# Reshaping a helical minibinder against a phage tail protein

The target is a phage tail protein from Bacteroidota, possibly a single domain of it, and the binder is a 94-residue helical miniprotein.

Target sequence: MTSKRYYISLDDKIIGTTELEKADAPMGIVFGQIQFNDIIFGYDFFKKYCLENIIELADSYPEDKFISTRTIEKLKVINEKGIEIKSKGNQVSGMDGDEFEITLEGVAYPFFEEEFPHHVTAYNDQFKESE

Starting binder: SRRRARRLAHFVRRLRERFARFAAEEGFDPLAEYLASRDPEDFDPEALLRFVEREYSPEQQERFRRRFGTSFQRLAEAAEALRAEREAERRAAR

Co-folded model of the target and the binder:
């Protein structure tokens, strides 16, 4: 199977994609690298965006151009069918412009298993003795 | 490098915070309090495992493994990598 693609929307505009290729299934967490669709997106963009929209930062290290946000309410992650991956919160974190990651926390079951069955299977396979 | 150490430190901090929150939600309150009292970047995975083995029944230990196993492994690997990166930085500064 090819990797699924998810669209990242900020203020109702698509700003990039992610595969949400990593997960912690019991915790309802999915995350993955962001491919931004424009070079303008990166450290300076999210620093300014969060400042202007009064969004807290989890971490900020300007000397390294590293930023990590708390939840951005206007950021949504949408699957190929146009369905939003609802979560309790999100985080954008990264360095410079091309080392960014999106995290979704608190994605509820049963939706998590319906949308990410491969992540649930991968987690459960860790406990198989013959594998 | 300082850039790699920064990414690792962030990853360790975020995973530890998620771990502590999940522990509290699952009724592992002593574990959640233990984690909250620690510097997030000084996470010692063997100490945590010893805490779980000491404080919880075999049934609770099995529940810990199934619920936290992937997260614990990822956190342990990230914390070790961070420790190694910081040691390399200290040697280079001498």
């Amino acid at each position: 199977m090819t990797s699924k693609r998810y669209y990242i929307s900020l203020d109702d505009k698509i700003i990039g994609t992610t595969e949400l290729e990593k997960a912690d299934a019991p915790m309802g967490i999915v995350f993955g690298q962001i491919q931004f669709n424009d070079i303008i997106f990166g450290y300076d963009f999210f620093k300014k965006y969060c400042l202007e929209n009064i969004i807290e930062l989890a971490d900020s290290y300007p000397e390294d151009k590293f930023i990590s946000t708390r939840t951005i309410e206007k950021l949504k992650v949408i699957n190929e069918k146009g369905i939003e991956i609802k979560s309790k919160g999100n985080q954008v974190s990264g360095m410079d412009g091309d080392e960014f990651e999106i995290t979704l926390e608190g994605v509820a079951y049963p939706f998590f298993e319906e949308e990410f069955p491969h992540h649930v299977t991968a987690y459960n396979d860790q406990f198989k003795e013959s594998e | 490098s300082r850039r790699r150490a920064r990414r690792l430190a962030h990853f360790v901090r975020r995973l530890r915070e998620r771990f502590a929150r999940f522990a509290a939600e699952e009724g592992f309150d002593p574990l959640a309090e233990y984690l909250a009292s620690r510097d997030p970047e000084d996470f010692d995975p063997e100490a945590l495992l010893r805490f779980v083995e000491r404080e919880y029944s075999p049934e609770q230990q099995e529940r810990f493994r199934r619920r936290f196993g992937t997260s614990f492994q990822r956190l342990a690997e990230a914390a070790e990598a961070l420790r190694a990166e910081r040691e390399a930085e200290r040697r280079a500064a001498r």

The structures here, and whether each swap moves binding up or down, are computed predictions that no measurement has confirmed.

The binder starts with two helices against the target. Helix 1 lays a row of arginines over strands and loops, forming salt bridges with the target's Asp59, Asp64, Asp96, Glu99 and Glu105. Helix 4 meets the target's Ala23 and Asp24, along with a helix carrying Tyr123, Gln126 and Phe127. The binder's Phe22 and Phe68, one from each helix, both rest on target Met27.

Each variant is built from the best design so far, called the reference, and compared with it. Swapped residues always belong to the binder.

## 1. Histidine 10 to threonine, glycine 69 to tyrosine, serine 71 to lysine

His10 hydrogen-bonds to target Asp59 and Ser68 and lies against Phe66 and Ser93. Gly69 grazes target Tyr123, and Ser71 hydrogen-bonds to target Asp24.

The three swaps are predicted to weaken binding, so the starting design remains the reference. The variant cannot be placed reliably on the target. Threonine may be too short to reach histidine's partners, but the bulk added to helix 4 could matter as much.

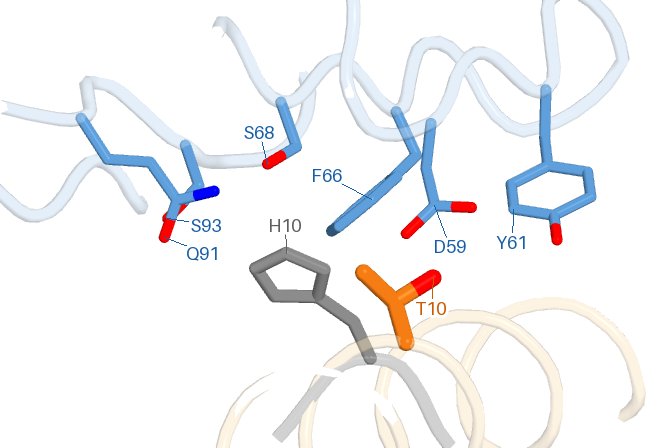
Histidine 10 to threonine, overlaid on the reference pose near target Asp59, Phe66, Ser68 and Ser93, with the old side chain gray, the new one orange and target residues blue. Dashes in these pictures mark polar contacts in a single prediction; the description keeps to bonds found in a majority of the models.

## 2. Arginine 21 to glutamate, threonine 70 to aspartate, serine 71 to isoleucine

Arg21 forms a salt bridge with target Glu105. Thr70 touches target Tyr123 and hydrogen-bonds to Gln126, while Ser71 bonds to target Asp24.

This combination is predicted to be harmful and is dropped. No dependable pose emerges. Two new carboxylates facing an acidic surface suggest repulsion, though isoleucine also removes a hydrogen-bonding hydroxyl.

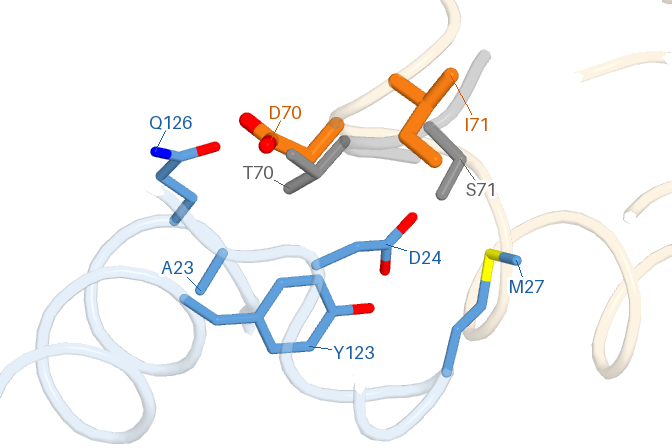
Threonine 70 to aspartate and serine 71 to isoleucine, with target Asp24, Met27, Tyr123 and Gln126.

## 3. Phenylalanine 11 to methionine

Phe11 only brushes target Phe31.

The swap is predicted to be harmless but brings no gain, so phenylalanine stays. Met11 finds no lasting partner, and some contacts elsewhere lapse, including binder Phe22 against target Met27. In this pose, position 11 seems peripheral enough to accept either hydrophobic side chain.

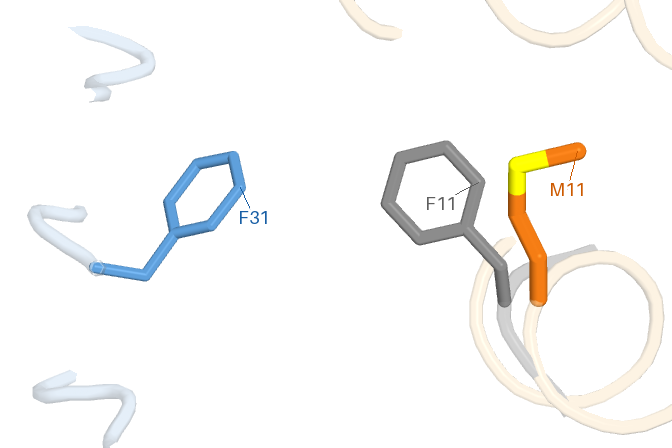
Phenylalanine 11 to methionine, beside target Phe31.

## 4. Arginine 74 to glutamine

Arg74, on helix 4, hydrogen-bonds to the backbone of target Ala23.

Glutamine is predicted to strengthen binding greatly, and this variant becomes the reference. Gln74 keeps the same backbone bond, which suggests that the site needs neither arginine's length nor its charge. Helix 1 also adjusts: Arg3 gains a salt bridge with target Asp98, His10 picks up target Tyr61 and Asp64, and Arg13 loses its bridge to target Asp59. The benefit may therefore lie in how the whole binder settles.

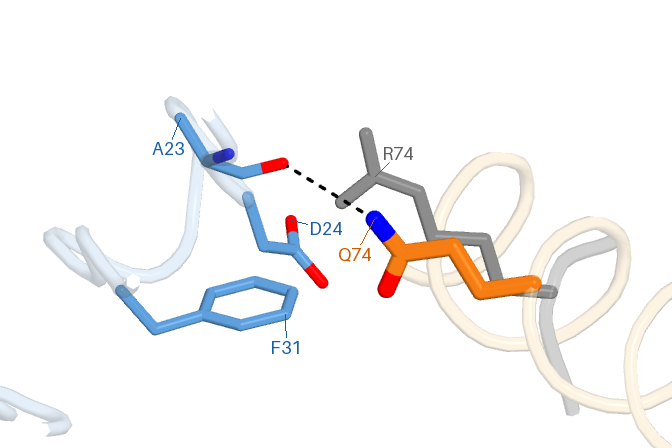
Arginine 74 to glutamine, with target Ala23, Asp24 and Phe31.

## 5. Arginine 67 to asparagine, threonine 70 to serine, serine 71 to isoleucine

In the new reference, Arg67 lies across target Pro26 and Met27 and bonds to the proline's backbone. Thr70 rests on target Asp24, to which Ser71 hydrogen-bonds.

Binding is predicted to weaken, and the swaps are set aside. Asn67 only skims target Pro26 and Tyr123, and Ser70 sits against that tyrosine. Ile71 touches target Met27 and bonds to Asp24 through its own backbone. Losing arginine's reach or the hydroxyl at position 71 could account for the cost.

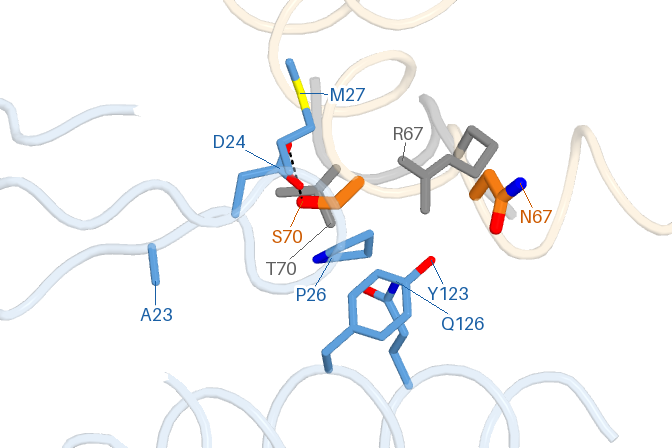
Threonine 70 to serine and arginine 67 to asparagine, with target Asp24, Pro26, Met27 and Tyr123.

## 6. Arginine 18 to methionine, arginine 21 to serine, serine 71 to glutamate

Arg18 leans on target Ile29, Arg21 pairs with target Glu105, and Ser71 bonds to target Asp24.

Together the swaps are predicted to be very harmful, and none is kept. With no trustworthy pose, the likeliest explanation is charge: the variant removes two positive residues and puts a negative one where it would face Asp24.

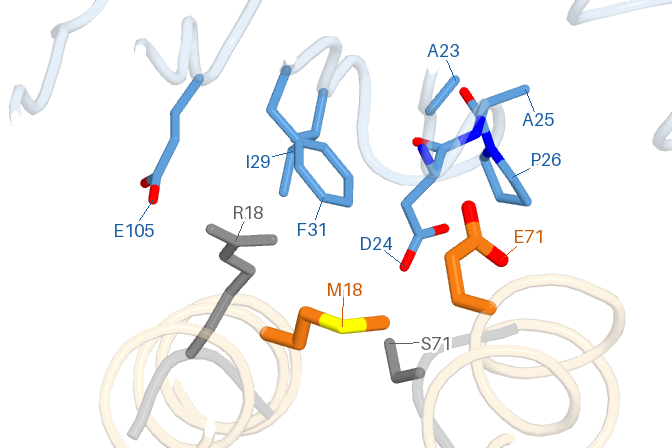
Arginine 18 to methionine and serine 71 to glutamate, overlaid on the reference pose near target Asp24, Ile29 and Glu105.

## 7. Arginine 66 to tyrosine

Arg66 lies against target Phe127, and its backbone hydrogen-bonds to target Tyr123.

Tyrosine is predicted to weaken binding sharply, so arginine stays. Tyr66 nevertheless preserves both interactions. Helix 1 trades some contacts, with Arg3 losing target Asp98 and Arg2 gaining target Asp64, but the local contacts do not explain so large a drop.

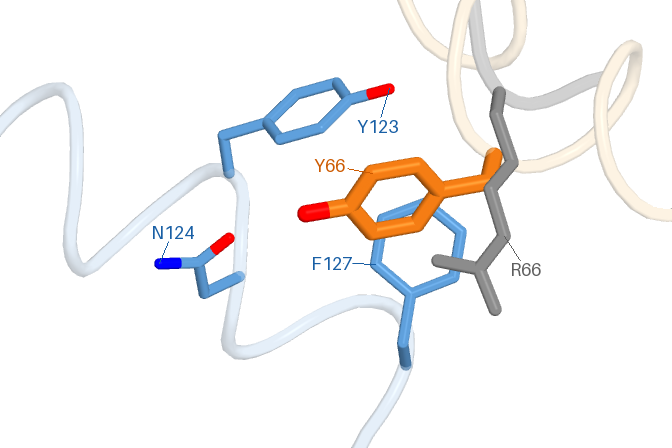
Arginine 66 to tyrosine, with target Tyr123, Asn124 and Phe127.

## 8. Histidine 10 to valine, phenylalanine 22 to tyrosine, serine 71 to asparagine

His10 now sits against target Tyr61 and Phe66 and hydrogen-bonds to Asp64. Phe22 covers target Met27 and Ile29, and Ser71 bonds to target Asp24.

The variant is predicted to weaken binding substantially and is discarded. Tyr22 and Asn71 retain their predecessors' partners, whereas Val10 keeps only target Phe66. That makes the loss of histidine, which can both pack and hydrogen-bond, a plausible cause, although it is not tested alone.

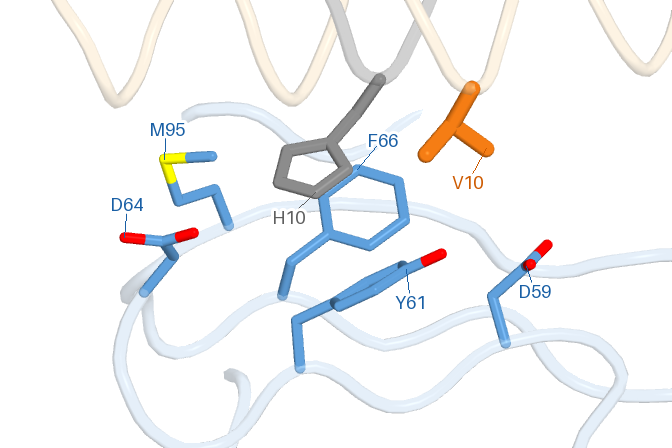
Histidine 10 to valine, with target Tyr61, Asp64 and Phe66.

## 9. Glutamate 62 to arginine

Glu62, on helix 4, has no persistent contact with the target.

Reversing its charge is predicted to be very harmful, and the reference stands. The variant has no reliable pose, and contacts offer no explanation. Perhaps the glutamate helps stabilize a helix already crowded with arginines.

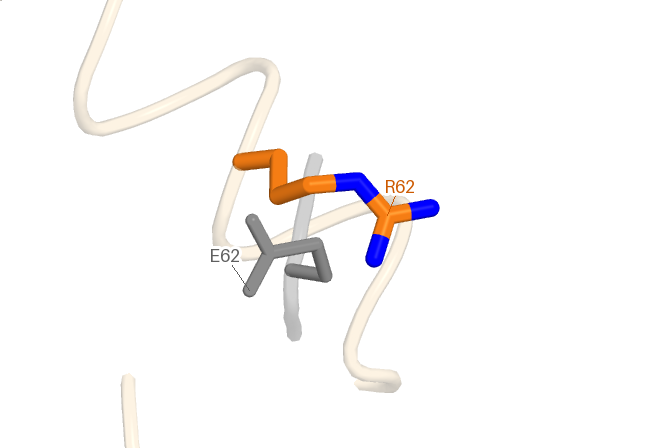
Glutamate 62 to arginine, with no target residue near enough to show.

## 10. Arginine 65 to leucine

Arg65 rests against the ring of target Phe127.

Binding is predicted to weaken greatly, so the swap is dropped. The model cannot place this variant with confidence. Arginine's long chain and flat charged tip may suit an aromatic neighbor in a way that shorter, branched leucine cannot.

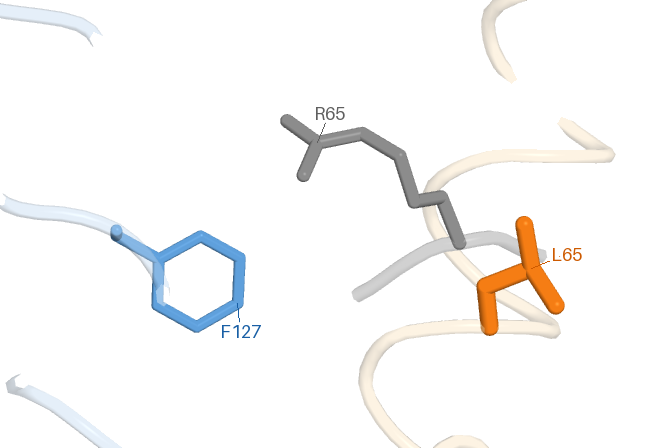
Arginine 65 to leucine, overlaid on the reference pose beside target Phe127.

## 11. Arginine 7 to asparagine

Arg7, on helix 1, lies alongside target Glu99 and forms a salt bridge with it.

Asparagine is predicted to be strongly harmful and is not kept. The resulting pose is uncertain. The swap may give up the bridge without supplying anything in return, and asparagine is also a poor helix former.

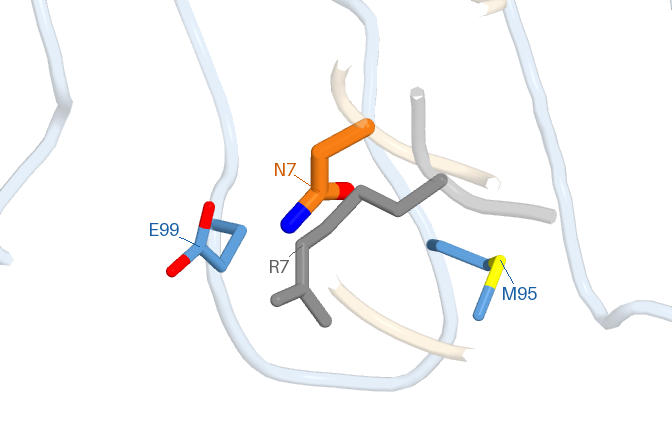
Arginine 7 to asparagine, overlaid on the reference pose near target Met95 and Glu99.

## 12. Arginine 7 to alanine, leucine 15 to arginine, glycine 69 to leucine

Arg7 pairs with target Glu99, while neither Leu15 nor Gly69 touches the target consistently.

These swaps are predicted to strengthen binding greatly, and all three join Gln74 in the new reference. Ala7 nestles against target Met95 and Asp98. Arg15 forms a salt bridge with target Glu101, despite the target's positive Lys22 nearby, and Leu69 meets target Gln126. Binder Arg3 exchanges its salt bridges for hydrogen bonds to the backbone of target Asp64 and Asp96.

Position 7 can thus do without arginine in this setting. Alanine, smaller and more helix-friendly than asparagine, may let helix 1 sit closer, and replacing glycine may steady helix 4. No single swap can be given the credit.

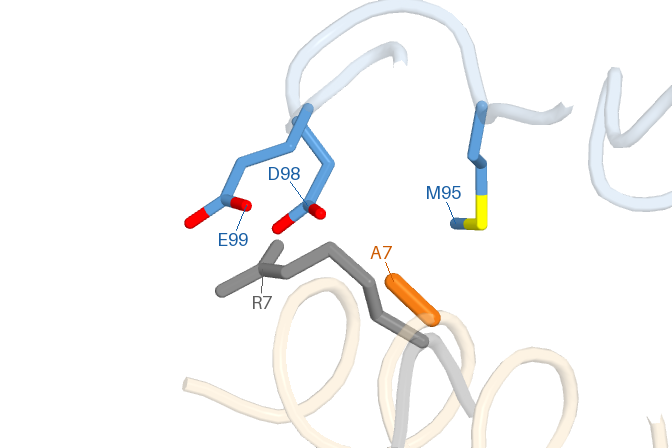
Arginine 7 to alanine, with target Met95, Asp98 and Glu99.

## 13. Glutamine 74 to leucine

Gln74 bonds to the backbone of target Ala23 and now also touches Phe31.

Predicted binding is essentially unchanged, and glutamine stays. Leu74 gives up the hydrogen bond but keeps the contact with Phe31. Since both neutral residues serve, the earlier gain here may have come mostly from removing arginine.

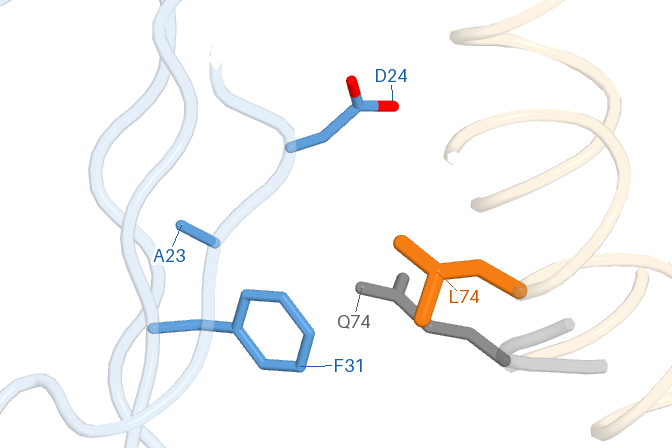
Glutamine 74 to leucine, with target Ala23, Asp24 and Phe31.

## 14. Arginine 15 to lysine

Arg15 bridges to target Glu101 and sits close to target Lys22.

Lysine is predicted to be harmless, though no better, so the reference holds. Lys15 merely grazes target Phe31, while binder Arg18 gains a salt bridge with target Glu105. Either the Glu101 bridge contributes little or the new one compensates.

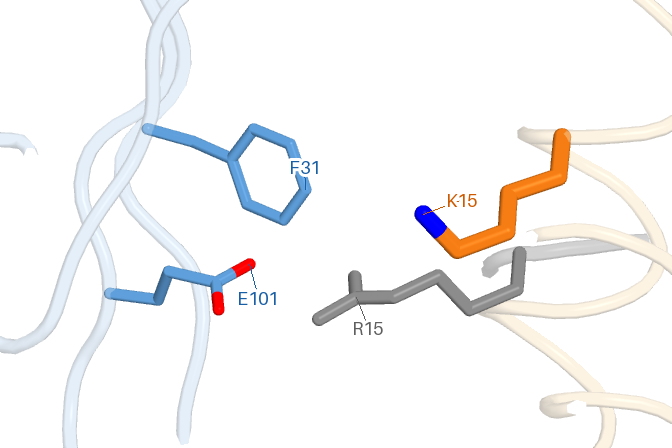
Arginine 15 to lysine, with target Phe31 and Glu101.

## 15. Serine 71 to lysine

In this reference, Ser71 makes only glancing contact with target Asp24.

The swap is predicted to weaken binding severely, and serine is retained. Lys71 does form a salt bridge with Asp24, but on helix 1, Arg3 loses its bond to target Asp64 and Arg4 loses target Asp98. A larger residue here may shift the binder at the expense of distant contacts. That would fit the poorer results of every variant that enlarges position 71, though only this one isolates it.

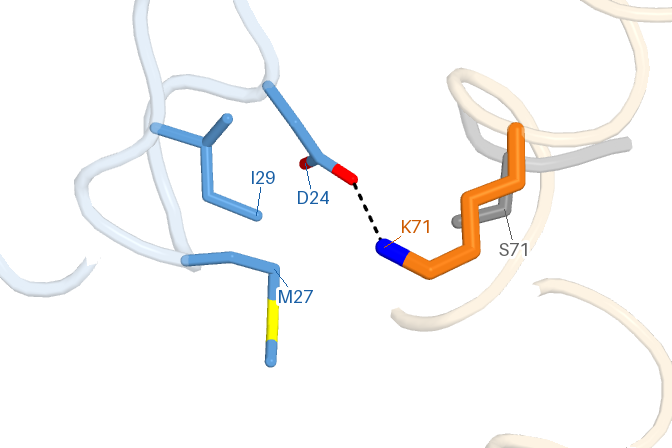
Serine 71 to lysine, with target Asp24, Met27 and Ile29.

## 16. Threonine 70 to serine

Thr70 sits against target Asp24.

The change is predicted to be neutral and is not carried forward. Ser70 holds the same contact, and binder Glu26 now touches target Met27. Threonine's methyl group appears dispensable, which suggests that the other two swaps caused the loss in variant 5.

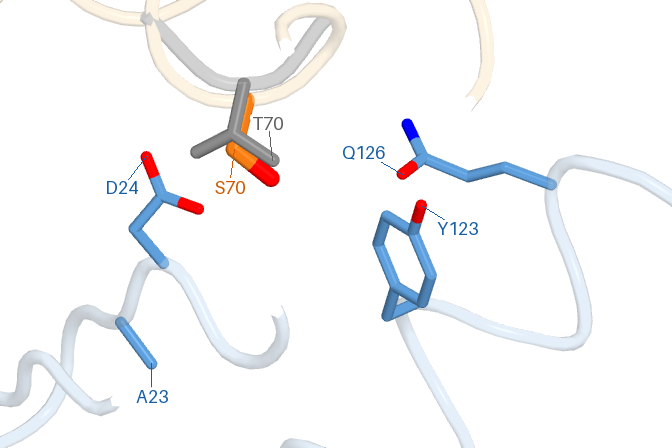
Threonine 70 to serine, with target Ala23, Asp24, Tyr123 and Gln126.

## 17. Arginine 4 to glutamate, arginine 13 to phenylalanine, leucine 69 to tyrosine

Arg4 forms salt bridges with target Asp98 and Glu99. Arg13 pairs with target Asp59 and leans on Tyr61, and Leu69 rests on target Gln126.

This set is predicted to be very harmful, leaving the reference in place. Glu4 and Phe13 make no sustained target contact, and Tyr69 hardly reaches Gln126. The lost charge pairs are a likely cause, although looser packing at position 69 may contribute.

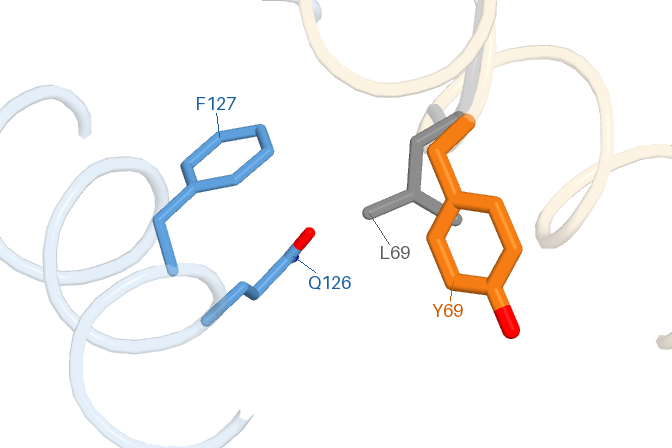
Leucine 69 to tyrosine, with target Gln126 and Phe127.

## The final design and what the target wants

The best design is variant 12, which is predicted to bind far more strongly than the start and has a confidently modelled interface. It carries arginine 7 to alanine, leucine 15 to arginine, glycine 69 to leucine and arginine 74 to glutamine.

Final binder: SRRRARALAHFVRRRRERFARFAAEEGFDPLAEYLASRDPEDFDPEALLRFVEREYSPEQQERFRRRFLTSFQQLAEAAEALRAEREAERRAAR

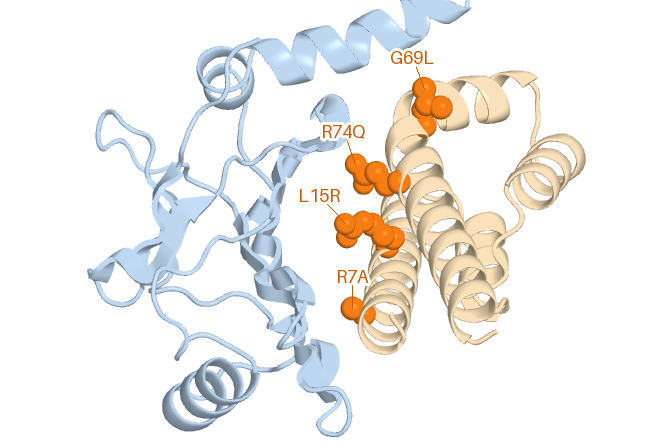
The final complex, with the target pale blue, the binder pale orange and the side chains that differ from the start as orange spheres.

The predictions favor a positively charged helix 1 matched to the target's acidic residues: binder Arg4 with Asp98 and Glu99, Arg6 with Asp64, Arg13 and Arg14 with Asp59, and Arg21 with Glu105. Among these arginines, they favor histidine at position 10, against target Tyr61 and Phe66. Alanine suits position 7, at least alongside the swaps at 15 and 69, and position 15 accepts arginine or lysine.

On helix 4, shape appears to count for more than added charge. The predictions favor Arg65 and Arg66 against target Phe127, leucine at 69 against target Gln126, threonine or serine at 70, a small serine at 71, and neutral glutamine or leucine at 74. Binder Phe22, Arg67 and Phe68 complete the interface around target Met27.

The predictions argue against stripping helix 1 of its salt-bridging arginines without compensation, placing carboxylates opposite acidic target residues, enlarging position 71, or reversing the charge of binder Glu62. They also favor judging each new contact by its effect on both helices, since a salt bridge gained on one can come with losses on the other.